# Mutations at a nanobody interface with an MqsA family antitoxin

The target was a bacterial type II toxin-antitoxin system MqsA family antitoxin.

Target sequence: MKNNYGDCMYCGGHILEKHDRVDYRYHGQLFIMENVPTGICTQCGEKFLTAKISKKLEKEASKCHKPSKMVAIPVISIAA

Starting nanobody, numbered sequentially: QVQLQESGGGLVQAGGSLRLSCAASGRTDSINIMGWFRQAPGKEREFVAAIFWRGGSTNYADSVKGRFTISRDNAKNTVYLQMNSLKPEDTAVYYCAALADGYGGYYTPYWGQGTQVTVSS

The predicted pose of the binder on its target:
Amino acid sequence: MKNNYGDCMYCGGHILEKHDRVDYRYHGQLFIMENVPTGICTQCGEKFLTAKISKKLEKEASKCHKPSKMVAIPVISIAA
Amino acid sequence: QVQLQESGGGLVQAGGSLRLSCAASGRTDSINIMGWFRQAPGKEREFVAAIFWRGGSTNYADSVKGRFTISRDNAKNTVYLQMNSLKPEDTAVYYCAALADGYGGYYTPYWGQGTQVTVSS
Repeated sequence: MKNNYGDCMYCGGHILEKHDRVDYRYHGQLFIMENVPTGICTQCGEKFLTAKISKKLEKEASKCHKPSKMVAIPVISIAA
Repeated sequence: QVQLQESGGGLVQAGGSLRLSCAASGRTDSINIMGWFRQAPGKEREFVAAIFWRGGSTNYADSVKGRFTISRDNAKNTVYLQMNSLKPEDTAVYYCAALADGYGGYYTPYWGQGTQVTVSS
């Protein structure tokens, strides 16, 4: 099972590419980016994004696209 | 952005030695690990060696332990691979790699262009 990441440089384990959900903050706004290609080391759990995908996430967040859906996120204030 | 430039490849006889260098430029302050991968014709890219930028811990593939040594010069943002007792099986394109801090706790890999190492019998 090979991918664009090579073996994990931290622990030597295999990195599995998965399409995952990334909660992405850009200029104070939160986005949920779905179907994002990510790498996950199966041995140590470290997570990886290629430079190409990172740039794509930034580009998508910077453009005012019509989202596929909207979700409500609870805001909880902690008393001082 | 991190850019990586390898040098030092070439042709060498079996039993010989070669030293590869990889210089990093760009946003090098985010680098956590540098290392080397290699790819022989018709094979998948495989891990060779890595060195942690902090602390200097090293990791090697079993096939190169005892023969290859990775080292670094942090002032020059450069890592070296000293390859001794070379075998024809070590023939490959050697790629420098770096892992840098990425978004949200992810790490981002960067790759060099590769340098050819050919070991003749």

All structures and effects were computed rather than measured, with each outcome drawn from a comparison of predicted interfaces.

## CDR3 and the loops around target M9

The first candidate, P109→V in CDR3, was predicted to bind more tightly than the starting design. Proline had only grazed the target, whereas valine packed against target F48 and formed backbone hydrogen bonds with target L49 and A51. Proline lacks an amide hydrogen, so replacing it probably let the loop pair more fully with the target strand. Nearby, binder Y106 and T108 gained hydrogen bonds to target D20 and S54, while Y103 and T108 lost theirs to the target backbone. This candidate became the reference, the design on which further mutations were made.

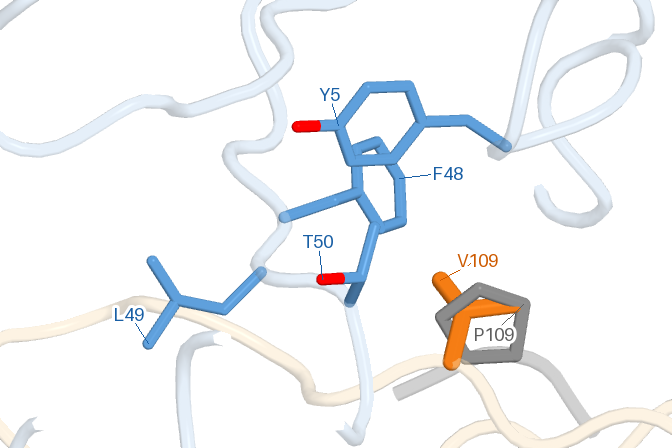
P109→V beside target Y5, F48, L49 and T50, with the old side chain gray, the new one orange and target residues blue. Each close-up shows one of several predicted models, with close polar atoms joined by dashes; some don't hold up in repeat predictions, and the text doesn't count them.

With I33→L in CDR1, F52→L in CDR2 and V109→A, the modelled interface deteriorated sharply. The leucines still reached the target's M9–Y10 loop, but alanine lost the packing on target F48 and the backbone bond to A51. Framework residue W111 also left target Y5 and G6. Shortening residue 109 was a plausible cause, though it was not tested alone.

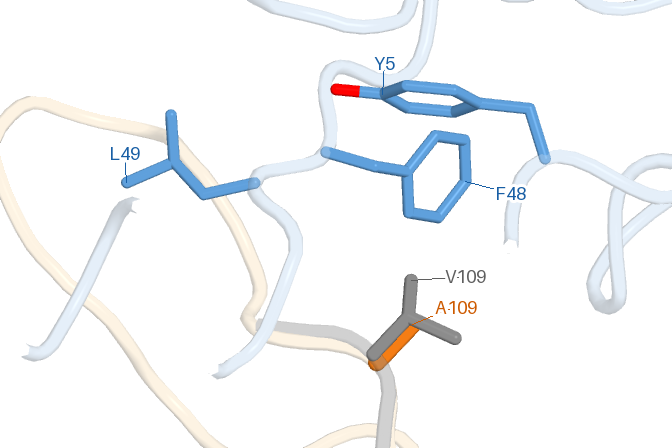
V109→A near target Y5, F48 and L49.

G35→T in CDR1 was predicted to bind far worse. The glycine had lain at the edge of contact with target M9, and with threonine the complex could not be modelled reliably. A branched side chain may have crowded the space that the methionine needed.

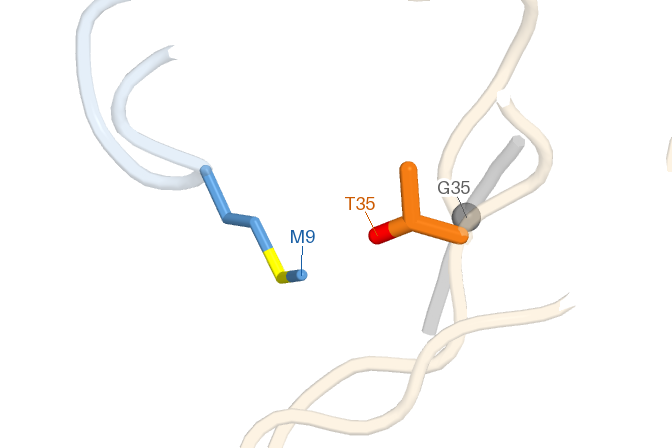
G35→T beside target M9.

G104→S in CDR3 left predicted binding essentially unchanged. Serine, like glycine, only brushed target D23, and the loss of binder A97's contact with target M9 had no evident cost. The reference was retained.

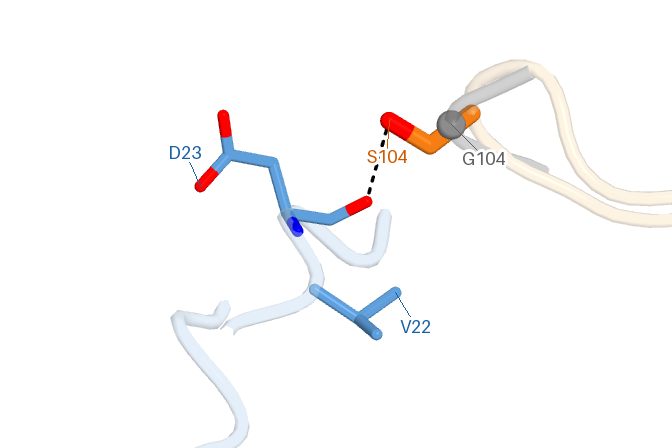
G104→S beside target V22 and D23.

The candidate combining N32→G and G35→T in CDR1 with Y106→F in CDR3 was expected to be a much weaker binder. No dependable arrangement of the complex emerged. Phenylalanine lacks the hydroxyl with which tyrosine could bond to target D20, but G35→T had produced the same result alone, so little could be learned about the other mutations.

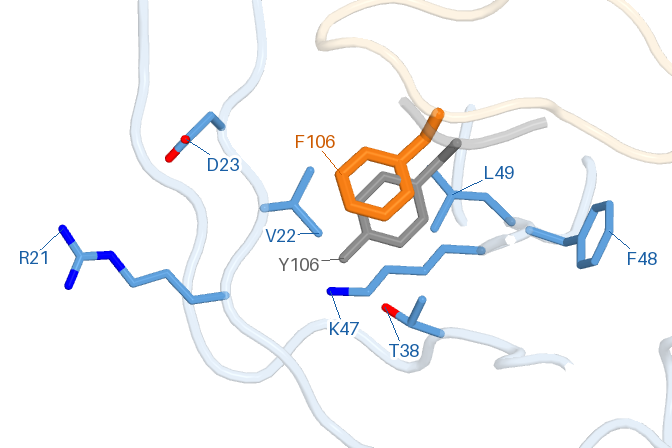
Y106→F among target R21, V22, D23, T38, K47, F48 and L49.

## The target's strands, helix and neighbouring loop

T108→K in CDR3 was predicted to destabilize the complex severely. Threonine had nestled against A51 and S54 of the target helix and hydrogen-bonded to S54, whereas lysine kept only the packing on S54. The site appeared to suit a compact polar residue, and a positive charge may have been unwelcome near target K55.

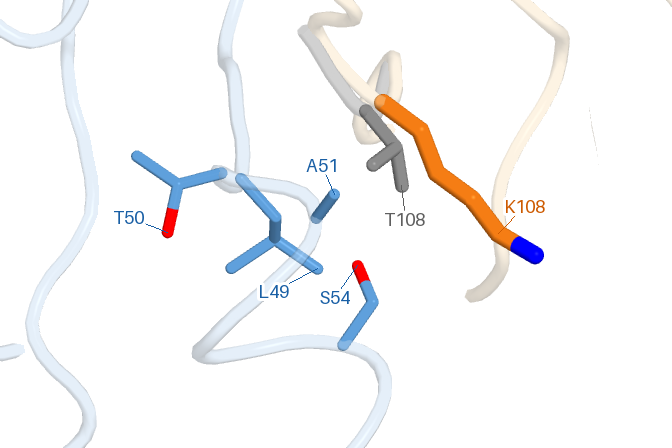
T108→K beside target L49, T50, A51 and S54.

The CDR3 mutations L99→F, Y106→L and T108→P together were predicted to bind more weakly. Phenylalanine kept the contacts of L99 and added target C8. Leucine at 106 reached target Y24 but gave up D20, T38 and F48, and proline lost target A51 and the hydrogen bond to S54. These losses probably outweighed the gains, which included a salt bridge from binder R27 to target E58.

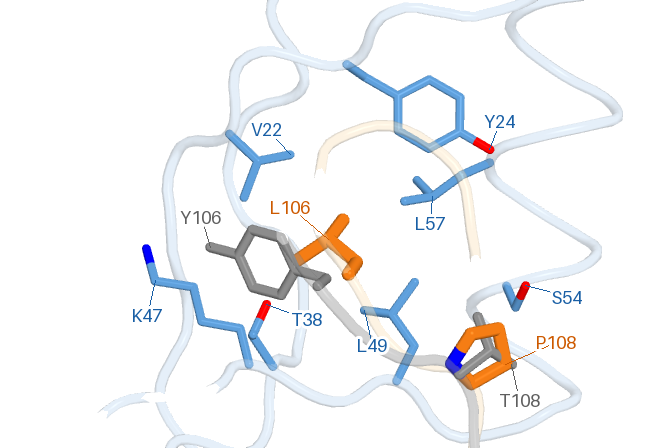
Y106→L and T108→P against target V22, Y24, T38, K47, L49, S54 and L57.

I33→E and M34→I in CDR1, combined with G104→N, made the modelled interface deteriorate greatly. Glutamate still touched target M9, residue 34 remained peripheral, and asparagine gained a hydrogen bond to the backbone of target D23. Binder L99, however, lost target Y10. Placing a charge against a nonpolar methionine may have been costly, although the mutations could not be separated.

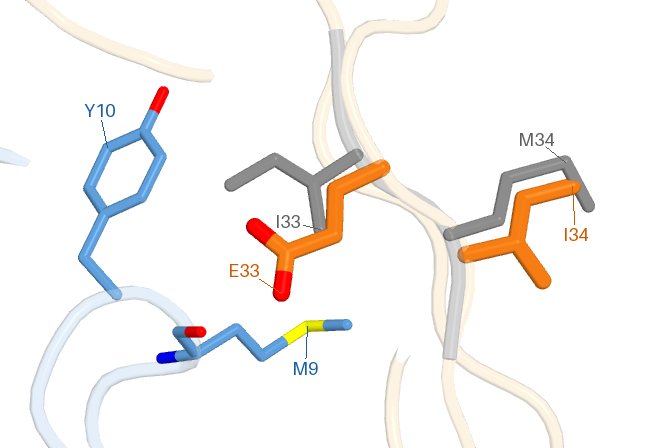
I33→E and M34→I near target M9 and Y10.

Y106→D alone was predicted to bind worse. Tyrosine had spread across target V22, T38, K47, F48 and L49 while hydrogen-bonding to D20, but aspartate reached only K47 and L49. A short acidic side chain probably could neither cover this largely nonpolar surface nor partner another aspartate.

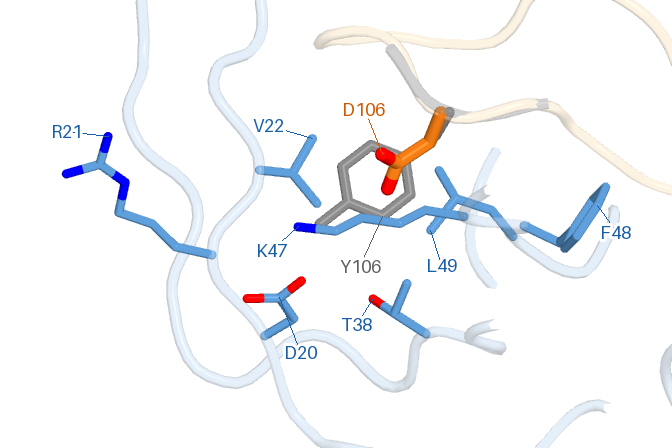
Y106→D among target D20, R21, V22, T38, K47, F48 and L49.

The candidate carrying I33→Q, Y103→H and Y106→M was predicted to bind far more weakly. Glutamine stayed on target M9, and histidine in CDR3 stayed on target Y24. Methionine preserved much of the tyrosine's packing but lost target F48 and the bond to D20. These changes did not fully explain so large a decline.

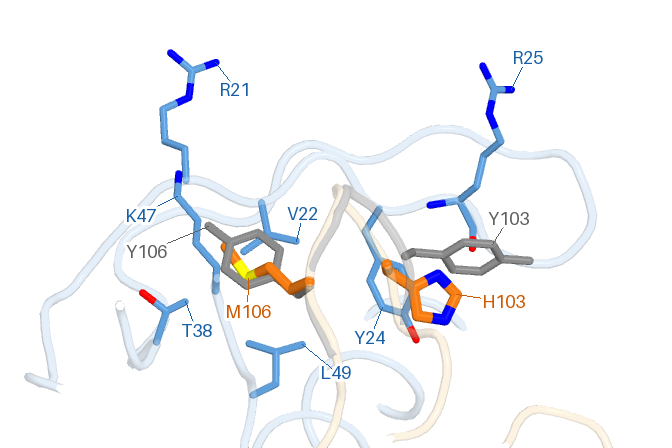
Y106→M and Y103→H near target R21, V22, Y24, R25, T38, K47 and L49.

## CDR1 and the CDR3 strand

R27→N in CDR1 made no appreciable difference to the modelled interface. Arginine had made only marginal contact with target E58 in the reference, and asparagine had no persistent partner, so there was apparently little to lose. The mutation was not carried forward.

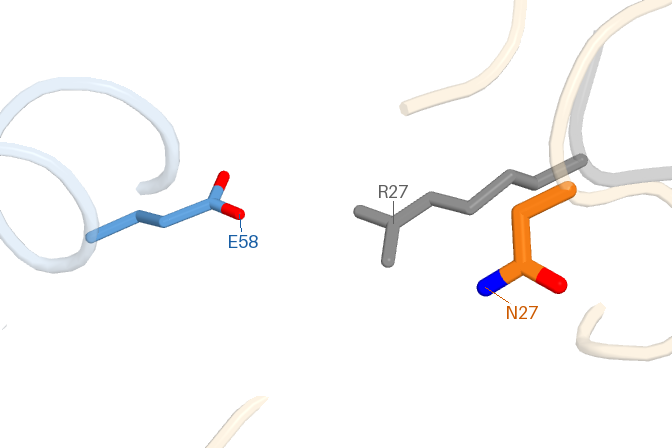
R27→N near target E58.

N59→D in CDR2, together with Y106→R and T108→D, was predicted to destabilize the complex greatly. The binder could not be placed with confidence, leaving the new contacts unknown. Each mutation introduced a charge, whether beside target M9 and Y10, on the strands or at the helix, and any of them could have contributed.

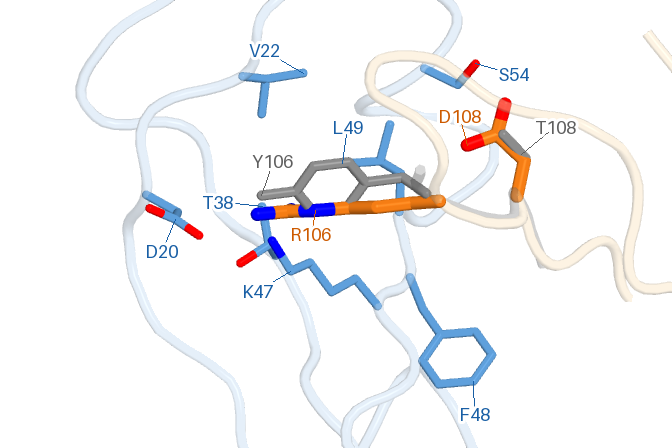
Y106→R and T108→D laid onto the reference pose, with target D20, V22, T38, K47, F48, L49 and S54.

G35→S was expected to be a weaker binder. Serine made the same glancing contact with target M9 as glycine, so the contacts offered no explanation. The penalty was milder than with threonine, consistent with a site where cost rose with side-chain size.

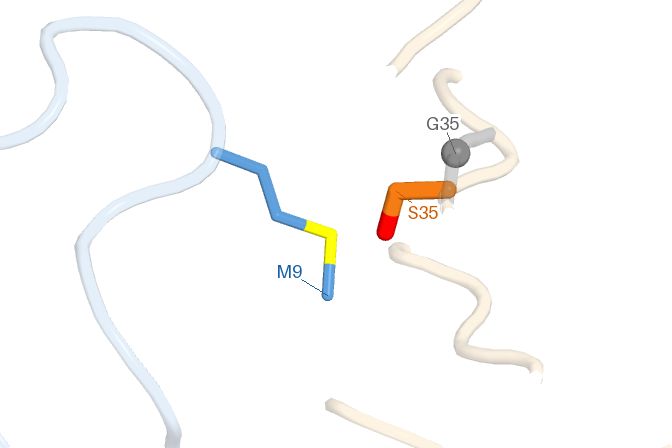
G35→S beside target M9.

With Y106→H, Y107→F and T108→E in CDR3, the modelled interface deteriorated. Histidine lost target D20, T38 and F48. Phenylalanine kept the backbone pairing and added target E46, but no longer hydrogen-bonded to Y10. Glutamate bonded to target S54 while losing A51. The reduced coverage at 106 resembled that of Y106→D and may have accounted for part of the decline.

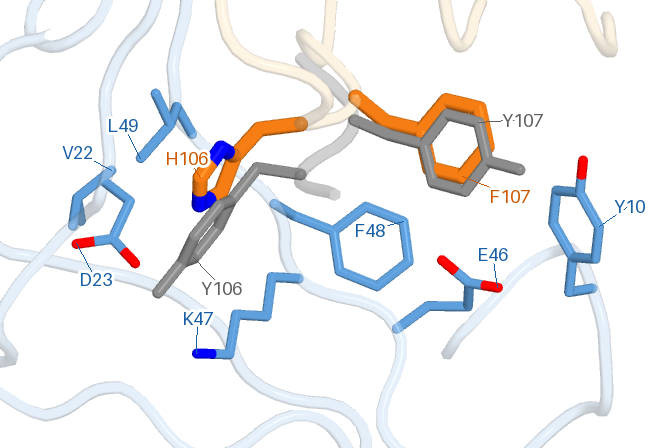
Y106→H and Y107→F among target Y10, V22, D23, E46, K47, F48 and L49.

Y107→I was predicted to stabilize the complex. Isoleucine gave up the tyrosine's packing and hydrogen bond with target Y10, but packed on E46 and F48 and preserved the backbone bonds to K47 and L49. Beta-branched residues favor extended backbones, which may have supported this strand pairing. Elsewhere, binder R27 formed a salt bridge with target E58, while T108 lost its hydrogen bond to S54. This candidate became the reference.

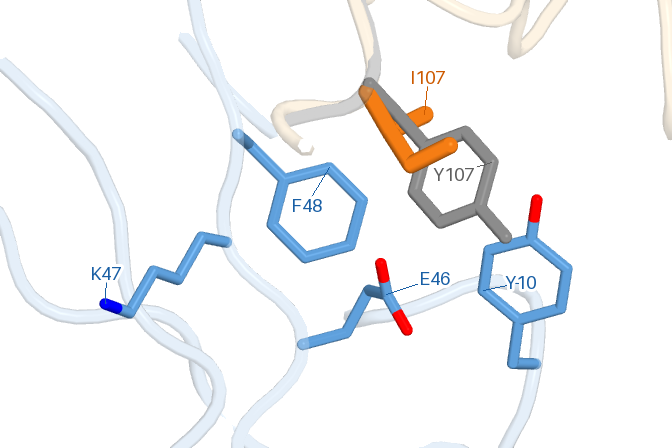
Y107→I beside target Y10, E46, K47 and F48.

## The binder loops facing target D23–R25 and M9

On the new reference, G104→S was again predicted to bind about equally well and was not retained. Serine now hydrogen-bonded to the backbone of target D23, while the salt bridge from binder R27 to target E58 disappeared. Either these changes offset each other or neither mattered much.

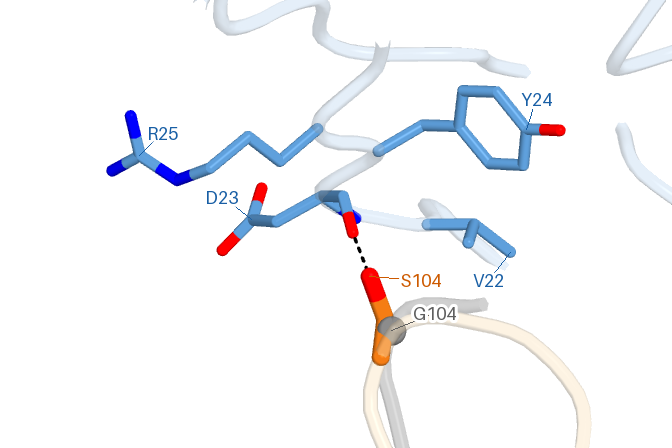
G104→S beside target V22, D23, Y24 and R25.

R27→G, L99→P and Y106→L together were predicted to bind worse. Glycine removed the salt bridge, proline lost target F48, and leucine touched only target Y24 and L49. The backbone bonds from binder I107 to target K47 and from V109 to A51 also disappeared. This suggested a loosened strand pairing, for which new packing by binder N32 and Y103 did not compensate.

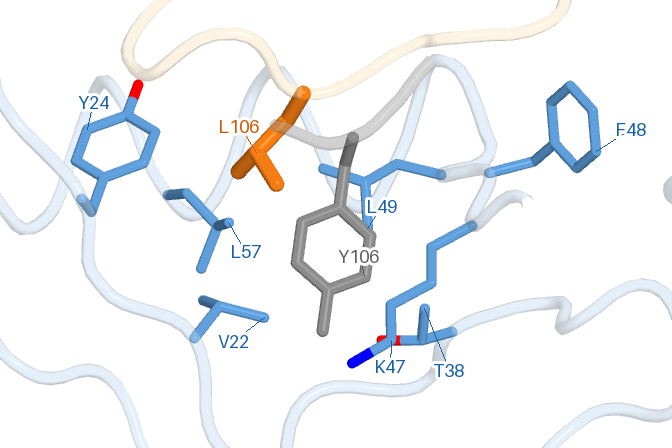
Y106→L among target V22, Y24, T38, K47, F48, L49 and L57.

The candidate with I33→A, Y103→S and G104→S was expected to be a stronger binder. Alanine withdrew from target M9 and Y10, and S103 exchanged packing on target Y24 for a hydrogen bond to the backbone of R25. S104 lay loosely along target V22–Y24. Binder T108 regained its bond to target S54, while L99 lost F48. Smaller side chains may have let the loops settle more comfortably. G104→S had been neutral alone, which pointed toward the other mutations or their combination, but none could be credited individually. This candidate became the reference.

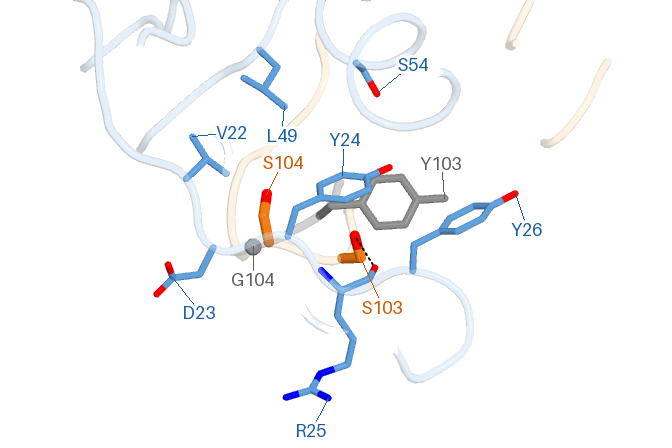
Y103→S and G104→S near target V22, D23, Y24, R25, Y26, L49 and S54.

## The resulting interface

The best design overall carried I33→A, Y103→S, G104→S, Y107→I and P109→V. Its interface was modelled with confidence, and it was predicted to bind far more tightly than the starting nanobody.

Final sequence: QVQLQESGGGLVQAGGSLRLSCAASGRTDSINAMGWFRQAPGKEREFVAAIFWRGGSTNYADSVKGRFTISRDNAKNTVYLQMNSLKPEDTAVYYCAALADGSSGYITVYWGQGTQVTVSS

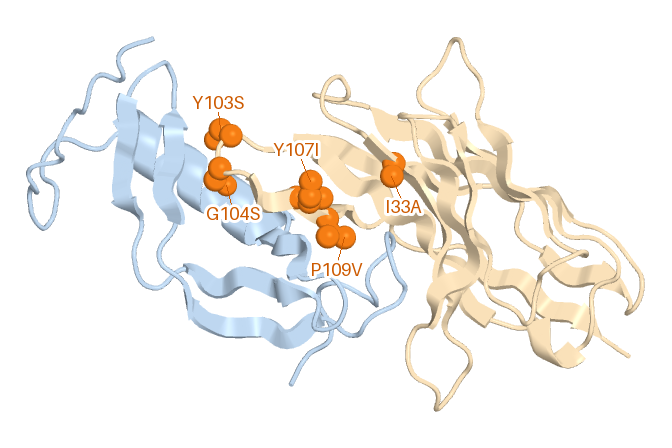
The final complex, with the target pale blue, the binder pale orange and side chains that differ from the start as orange spheres.

The predictions favored a CDR3 that paired its backbone with target K47, L49 and A51, with the branched nonpolar residues I107 and V109 packing on target F48. They favored tyrosine at binder position 106, covering the target strands and bonding to D20, and a compact threonine at 108 against target A51 and S54. Every candidate that replaced either residue fared worse, although only Y106→D and T108→K were tested alone.

Around target M9 and Y10, the favored design supplied nonpolar packing from binder F37, F52 and L99 and a hydrogen bond from N32, with framework W111 resting on target Y5 and G6. Small residues at binder positions 33, 103 and 104 were favored as a group, while the salt bridge to target E58 appeared dispensable. The predictions argued against adding even a small side chain at binder position 35, placing proline at 109, or introducing charge at 106 or 108.